Designing an Antibody Fv Against Cas2 from a Clostridiaceae Bacterium

Target, the CRISPR-associated endoribonuclease Cas2: MLVLVSYDVETKNLQGQRRLRKISRICLKYGIRVQNSVFECHVNASQKITLTQEILSVADLTCDSIRIYEMGNRYKGRVEHYGIKSTDDVKSDVIIV
Starting antibody Fv (heavy chain HC, light chain LC, each numbered sequentially): VH: EVQLQQSGAELVRPGALVKLSCKASGFTFTGDFMHWVKQRPEQGLELIGWISPGIGYTIYDPKFQDKASITADTSSNTAYLQLSSLTSEDTAVYYCARLDDDDRLYWGQGTTLTVSS VL: DIKMTQSPSSMSASLGESVTITCKASRDIEGFLSWYQQKPWKSPKTLIYYADNLADGVPSRFSGSGSGQDYSLTISSLESDDTATYYCLQLWEQPGTFGSGTKLELK

The two are predicted to dock like this:
């Protein structure tokens, strides 16, 4: 399934910058950055739970905002992109073991 | 100590397929990313792609999407780069590199691939 | 994708001089930039991560700076051991992009 992760992390200090970097790395295990604060992650149901738990283990919910949208399996053609940051040329594979 | 030990030099013919390996030790293999980087003498460093070994998710630079296949074996802590349909353009040194959770790259020693008829 | 423009492509400098190498990203990369040193026939070595953090064992005469799209590596008081090619790397957008490299030669 496609899961959209949108986050807004306060980066006024080094701790916030570190949280941003760690959340970015967590999302990159499952997908790609499509906007400055938006990731498209390809996960199954158990991976979505793990992804969420990993993000929450790093986030500071007193000053960060995290949104996670389940787009389902039939998302192709429902995502439109205009302008820069096209991901059309990026090849990604999920290896299911 | 973090160590990345890459497989030995390869001399192969055009059209062949080769699989390079990178054995990791001294860290938790499934928690990090493994990158593959190509370097030709007249060109700089080119990122081929990377894998999240614990998940198996891979990302490729478009230039390599039809050339390279990156895999990992978590039971042996080994990442692999497979290159297909080899040509003289593939003659290069290939590095693996581990990205830690602070975005520091730790580099293997490199594997020299020579594609010659 | 993000293009990295690294300059200069090559330079010559004398012992004890201070040199600066720059990388400009085509978009804001939020400090997700690192610097590497590579000597002939050797693997690259990490110098700087996250724009301005010095990697372990790297001499303090190396420093990184920058934000947004503009980043710099400065080598103060150049030593003979600093003869190498230097690369930047952005890891903000996948798959990541190396700069084209700067070959530093000692006069």

All structures here are computed models, and whether a change helps or hurts binding is likewise a prediction that no experiment has checked.

1. The first round makes one replacement in CDR-L2, LC Y50->W. It scores level with the reference, so the starting design stays. In the reference, LC Y50 packs against target R21. The larger W50 keeps that contact and adds target R18, but HC Y57 loses its contact with target K29 and HC P62 loses target D89. A plausible reading is that the wider aromatic surface gains about as much on the arginines as is lost elsewhere.

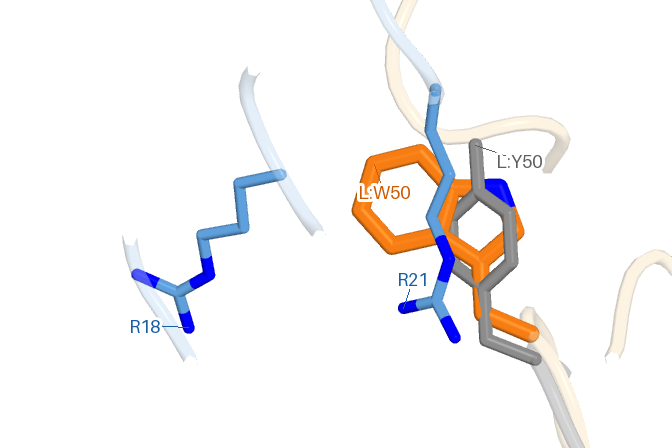
Close-up of LC Y50->W with target R18 and R21; the old side chain is gray, the new one orange and the target's residues blue. Dashes in these pictures mark polar contacts in a single prediction; the description keeps to bonds found in a majority of the models.

2. Next come three heavy-chain replacements together, I55->L in CDR-H2 + D102->W + D103->S in CDR-H3. The triple scores far below the reference and is dropped. In the reference, I55 packs on target Y30, D102 forms a salt bridge with target R18, and D103 forms one with target R25. The variant has no reliable modelled pose, so its new contacts cannot be read. The likely problem is charge: neither W nor S can replace an acid facing arginine. The round cannot say which replacement costs most.

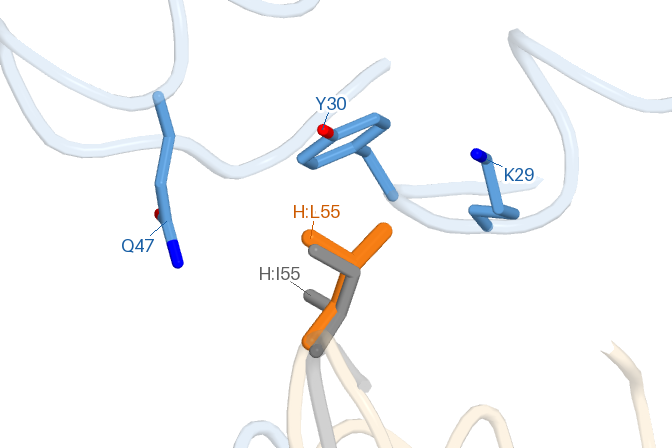
Close-up of HC I55->L, laid onto the earlier design's pose, with target K29, Y30 and Q47.

3. LC F32->L, in CDR-L1, is tested alone. It scores below the reference, which remains unchanged. F32 packs on target R21, S24 and R25, all on one helix; L32 keeps only R21, and the whole pose shifts. Contacts also disappear elsewhere, among them HC Y57 with target V94. Leucine is smaller and has no aromatic ring, which probably leaves this helix less well covered.

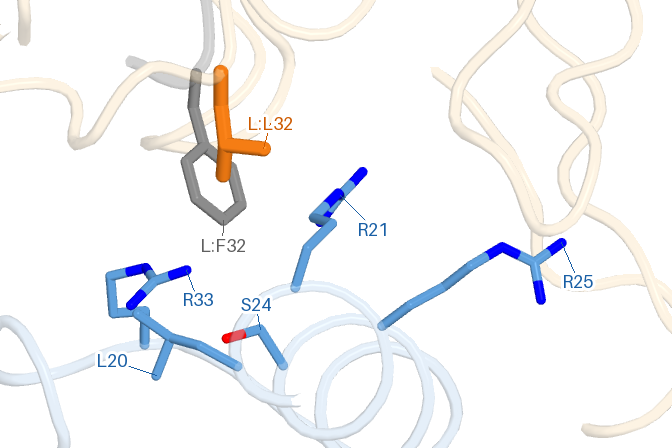
Close-up of LC F32->L with target L20, R21, S24, R25 and R33.

4. Another heavy-chain triple follows: S52->G + Y57->G in CDR-H2, + D103->T in CDR-H3. It falls far below the reference and is not kept. S52 packs on target K29, and D103 pairs with target R25. Y57 does much more, packing on target K29, Y30, G31, S92, D93 and V94 and hydrogen-bonding to S92. No dependable pose is predicted for the variant. Glycine has no side chain with which to replace that broad contact, a likely contributor, though the three effects cannot be separated.

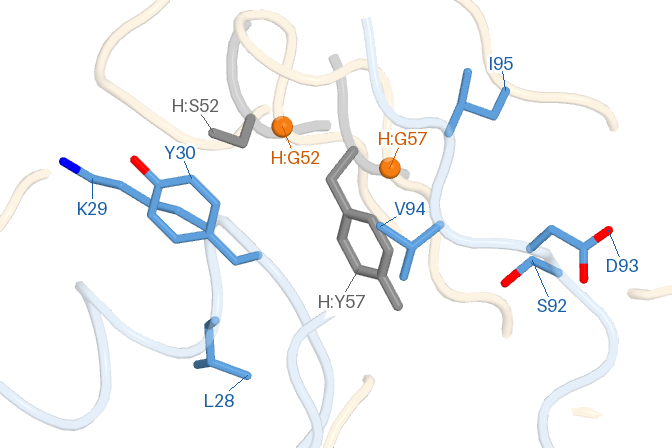
Close-up of HC Y57->G and S52->G with target residues including K29, Y30, S92, D93 and V94.

5. This round combines HC I59->L in CDR-H2 + LC F32->V in CDR-L1 + LC W92->Y in CDR-L3. Again the score is far below the reference, and the design is set aside. I59 packs on target I32 and V90, F32 on R21, S24 and R25, and W92 on R33 and N36, with a backbone H-bond to R33. The variant's pose is too uncertain to show what replaces them. Valine at LC 32 removes an aromatic ring, as leucine did in round 3, and may be part of the trouble.

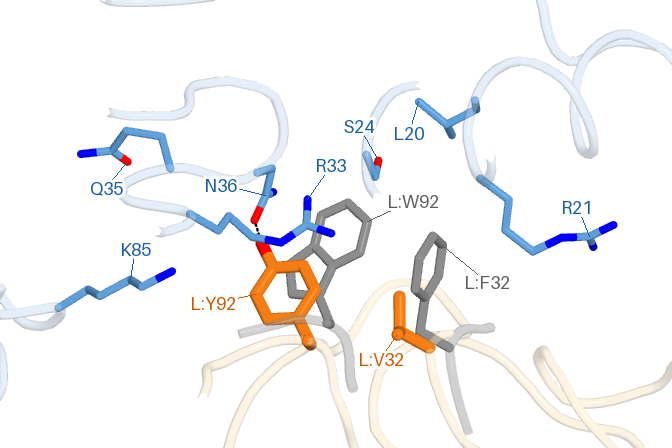
Close-up of LC W92->Y and F32->V with target residues including R21, S24, R33 and N36.

6. Here the replacements are HC S52->A in CDR-H2 + LC R27->Y in CDR-L1 + LC Y50->N in CDR-L2. Together they score below the reference, which stands. A52 only grazes target K29, and Y27 loses R27's packing on target I84 and K85. N50, by contrast, still packs on target R21 and adds an H-bond to it. HC D100 also gains a backbone H-bond to target R25. These gains evidently do not compensate; the shorter reach of tyrosine compared with arginine may explain the lost contact at LC 27.

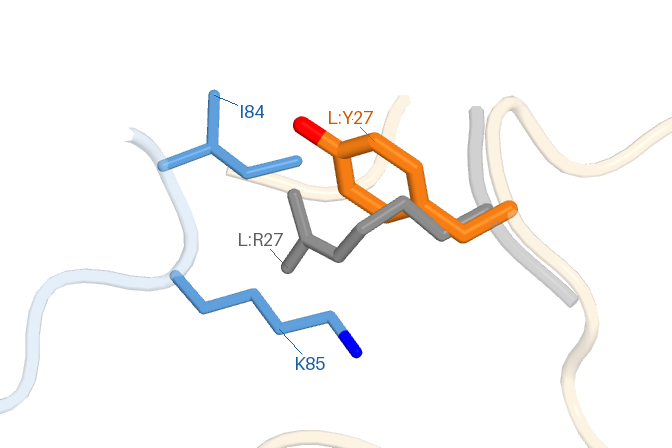
Close-up of LC R27->Y with target I84 and K85.

7. Three more heavy-chain positions change at once: S52->D + Y57->Q in CDR-H2, + L99->D in CDR-H3. The result scores below the reference and goes no further. D99 gains a salt bridge with target R25, while D52 merely brushes target K29. Q57's side chain hydrogen-bonds to the backbone of target L28 and G31, but its packing shrinks to Y30 and I95. The pose also shifts. Perhaps glutamine's polar contacts cannot stand in for the aromatic surface of Y57, even with an added acid nearby.

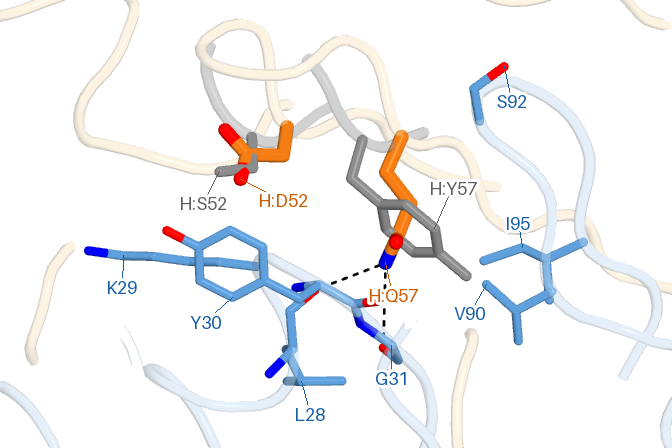
Close-up of HC Y57->Q and S52->D with target residues including L28, K29, Y30, G31 and S92.

8. A single CDR-H2 replacement, HC I55->Y, comes out level with the reference and is not adopted. I55 packs only on target Y30, whereas Y55 reaches K29, Y30 and Q47. In exchange, HC Y57 loses target K29 and LC R27 loses target I84. The larger aromatic side chain seems to find more surface locally, with the benefit offset elsewhere.

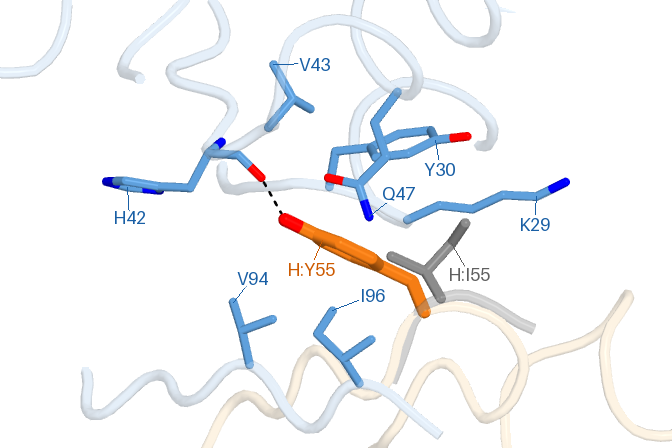
Close-up of HC I55->Y with target residues including K29, Y30 and Q47.

9. In CDR-H3, HC L99->I changes only the shape of a hydrophobic side chain. Even so, it scores below the reference and is discarded. L99 hardly meets target R25, while I99 packs on it and forms a backbone H-bond to it. Judged at this position alone, the variant should look better. The pose shifts, however, and HC Y57 loses target K29 and V94. The contacts do not settle why the balance is unfavorable.

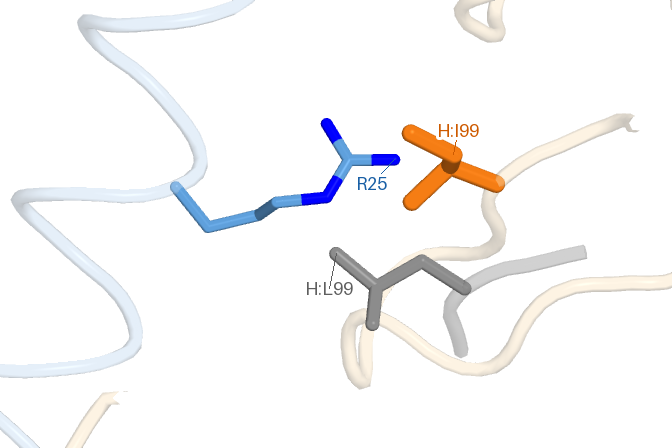
Close-up of HC L99->I with target R25.

10. HC W50->F, in CDR-H2, scores below the reference, so W50 is retained. W50 packs on target L28; F50 has no lasting contact with the target. Several H-bonds appear, including one from the side chain of HC S52 to the backbone of target K29, yet HC Y57 loses V94 and LC R27 loses I84. Phenylalanine is aromatic too, but smaller, and probably leaves L28 less well covered.

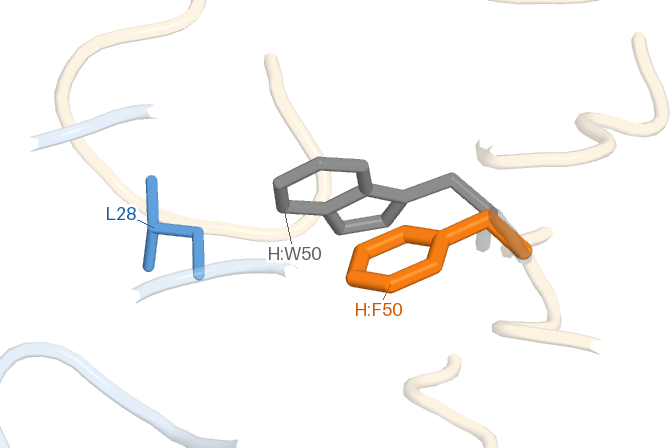
Close-up of HC W50->F with target L28.

11. Three CDR-H2 replacements arrive together: HC I51->S + I55->F + T58->G. They score below the reference and are rejected. Neither I51 nor S51 has a steady target contact. F55 packs on target K29 as well as Y30, and G58 preserves the backbone-to-backbone H-bond with target D93. HC Y57 loses K29 and LC R27 loses I84, but the same two losses accompanied a level score in round 8. The contacts therefore leave this result unexplained.

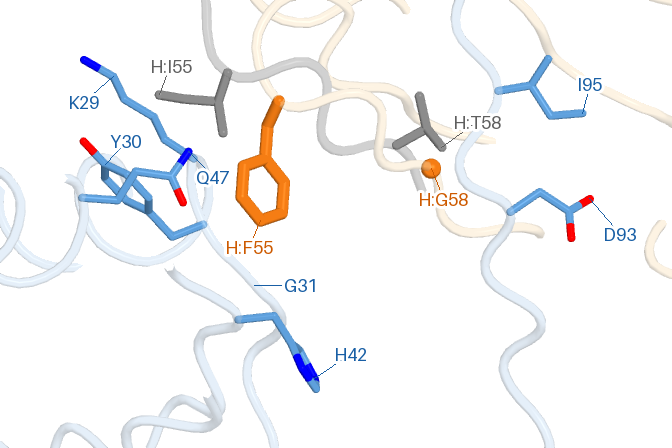
Close-up of HC I55->F and T58->G with target residues including K29, Y30, Q47 and D93.

12. The next combination is HC Y57->E + HC I59->F in CDR-H2 + LC Y50->F in CDR-L2. It lands far below the reference and is abandoned. Y57 has the broad contacts described in round 4, I59 packs on target I32 and V90, and LC Y50 on R21. With no trustworthy pose for the variant, the individual effects stay hidden. One suspect is E57, which puts a negative charge where the reference has an aromatic ring packed near target D93.

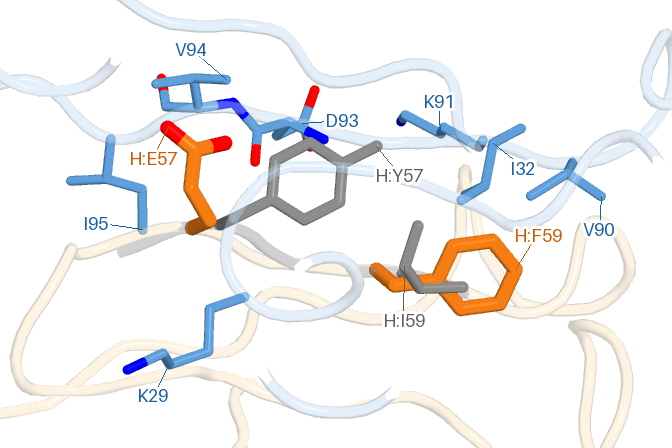
Close-up of HC Y57->E and I59->F, laid onto the earlier design's pose, with target residues including I32, V90, D93 and V94.

13. This round joins HC Y57->F + HC T58->I in CDR-H2 + LC W92->F in CDR-L3. It scores above the reference and becomes the new reference, carrying all three replacements forward. F57 gives up the H-bond to target S92 and the packing on K29 and D93, but still packs on Y30, G31, S92 and V94 and adds I32. I58 keeps the backbone H-bond with target D93 and now packs on it as well. F92 retains W92's contacts with target R33 and N36. Extra hydrophobic surface at HC 58 may help, but the credit cannot be divided among the three.

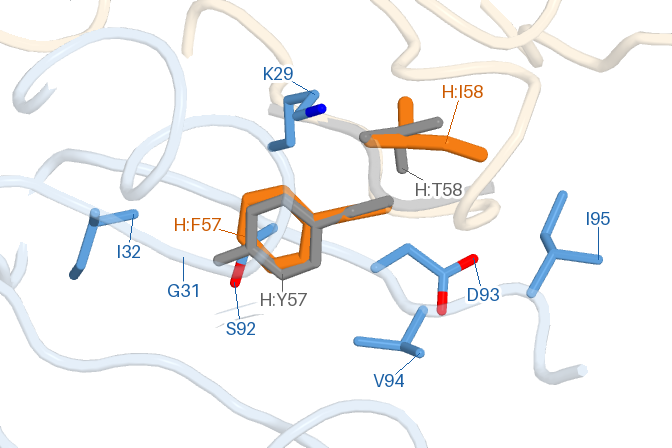
Close-up of HC Y57->F and T58->I with target residues including G31, I32, S92, D93 and V94.

14. Working from that design, HC I55->T is a lone CDR-H2 replacement. It scores above the reference and takes its place. I55 packs on target K29 and Y30; T55 keeps both and adds an H-bond from its side chain to the backbone of K29. Elsewhere, HC T71 gains target I95 and LC E30 gains N36, while HC I59 loses V90 and HC P62 loses D89. Threonine's hydroxyl, which isoleucine lacks, is the likely advantage.

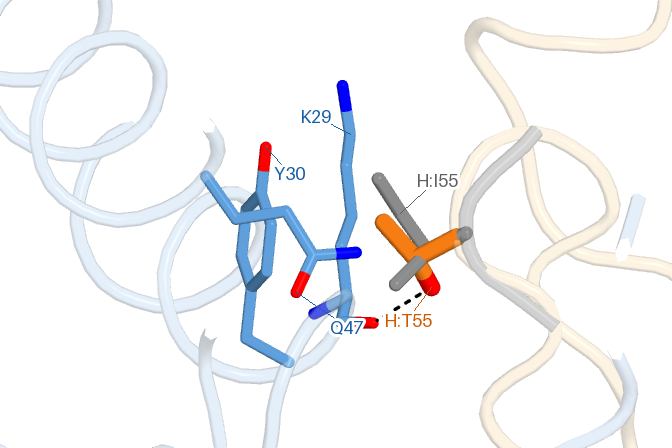
Close-up of HC I55->T with target K29, Y30 and Q47.

15. LC Q94->R, in CDR-L3, scores far below the reference, which is left as it was. Q94 packs on target I32 and V90, and its side chain hydrogen-bonds to the backbone of R33. R94 loses all of this and packs on L28 instead. HC G56 also loses its backbone H-bond with target I95. Adding a positive charge close to target R33 is probably unfavorable.

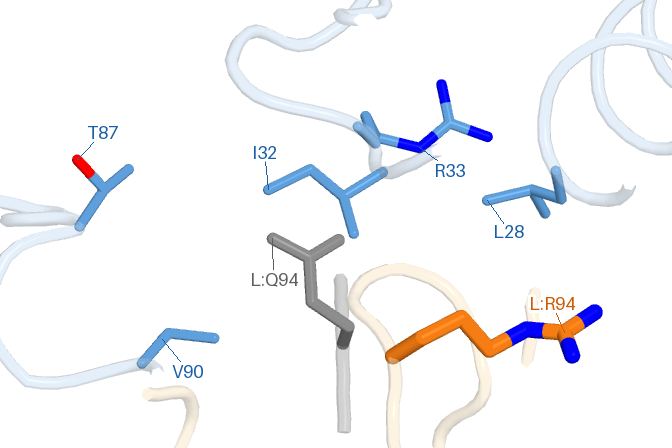
Close-up of LC Q94->R with target residues including L28, I32, R33 and V90.

The best design is the one from round 14, with HC I55->T, Y57->F and T58->I and LC W92->F. It scores far above the starting design.

Final design: VH: EVQLQQSGAELVRPGALVKLSCKASGFTFTGDFMHWVKQRPEQGLELIGWISPGTGFIIYDPKFQDKASITADTSSNTAYLQLSSLTSEDTAVYYCARLDDDDRLYWGQGTTLTVSS VL: DIKMTQSPSSMSASLGESVTITCKASRDIEGFLSWYQQKPWKSPKTLIYYADNLADGVPSRFSGSGSGQDYSLTISSLESDDTATYYCLQLFEQPGTFGSGTKLELK

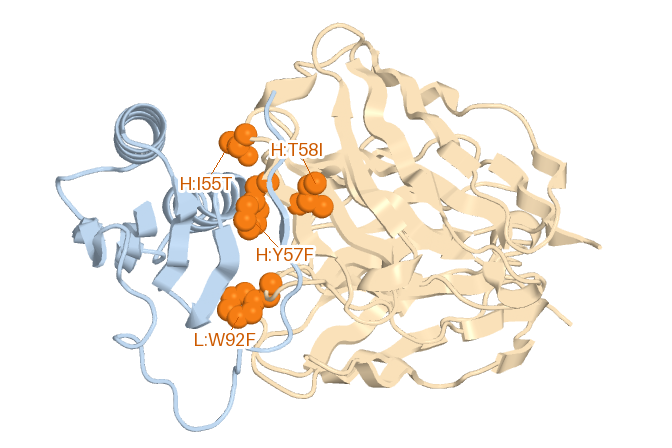
The whole final complex, with the target pale blue, the binder pale orange and the side chains that differ from the start shown as orange spheres.

What this target wants from a binder

The predictions favor a heavy chain that lays CDR-H2 along target residues K29 to I32 and S92 to I95. HC 57 appears to need an aromatic ring: F belongs to the successful triple, while G, Q and E all appear in losing ones. At HC 55, threonine is the clearest gain, since it was tested alone; tyrosine only breaks even. Isoleucine at HC 58 is promising but was never isolated. HC W50 is best left alone, although its contact with L28 is absent from the final model.

The target's helix, rich in R18, R21, K22 and R25, calls for acids in CDR-H3. In the final model, HC D101 pairs with K22, and D102 with R18 and K22. Replacing acids here coincided with large losses, though always in combinations, and adding one at HC 99 did not rescue its triple.

On the light chain, F32 should keep its ring against the helix, and Q94 its polar, uncharged side chain beside R33. Phenylalanine serves at LC 92, while LC 50 tolerates tryptophan. The main things to avoid are shrinking the aromatic positions, placing a positive charge at LC 94, and judging a replacement by its local contacts alone, as HC L99->I shows.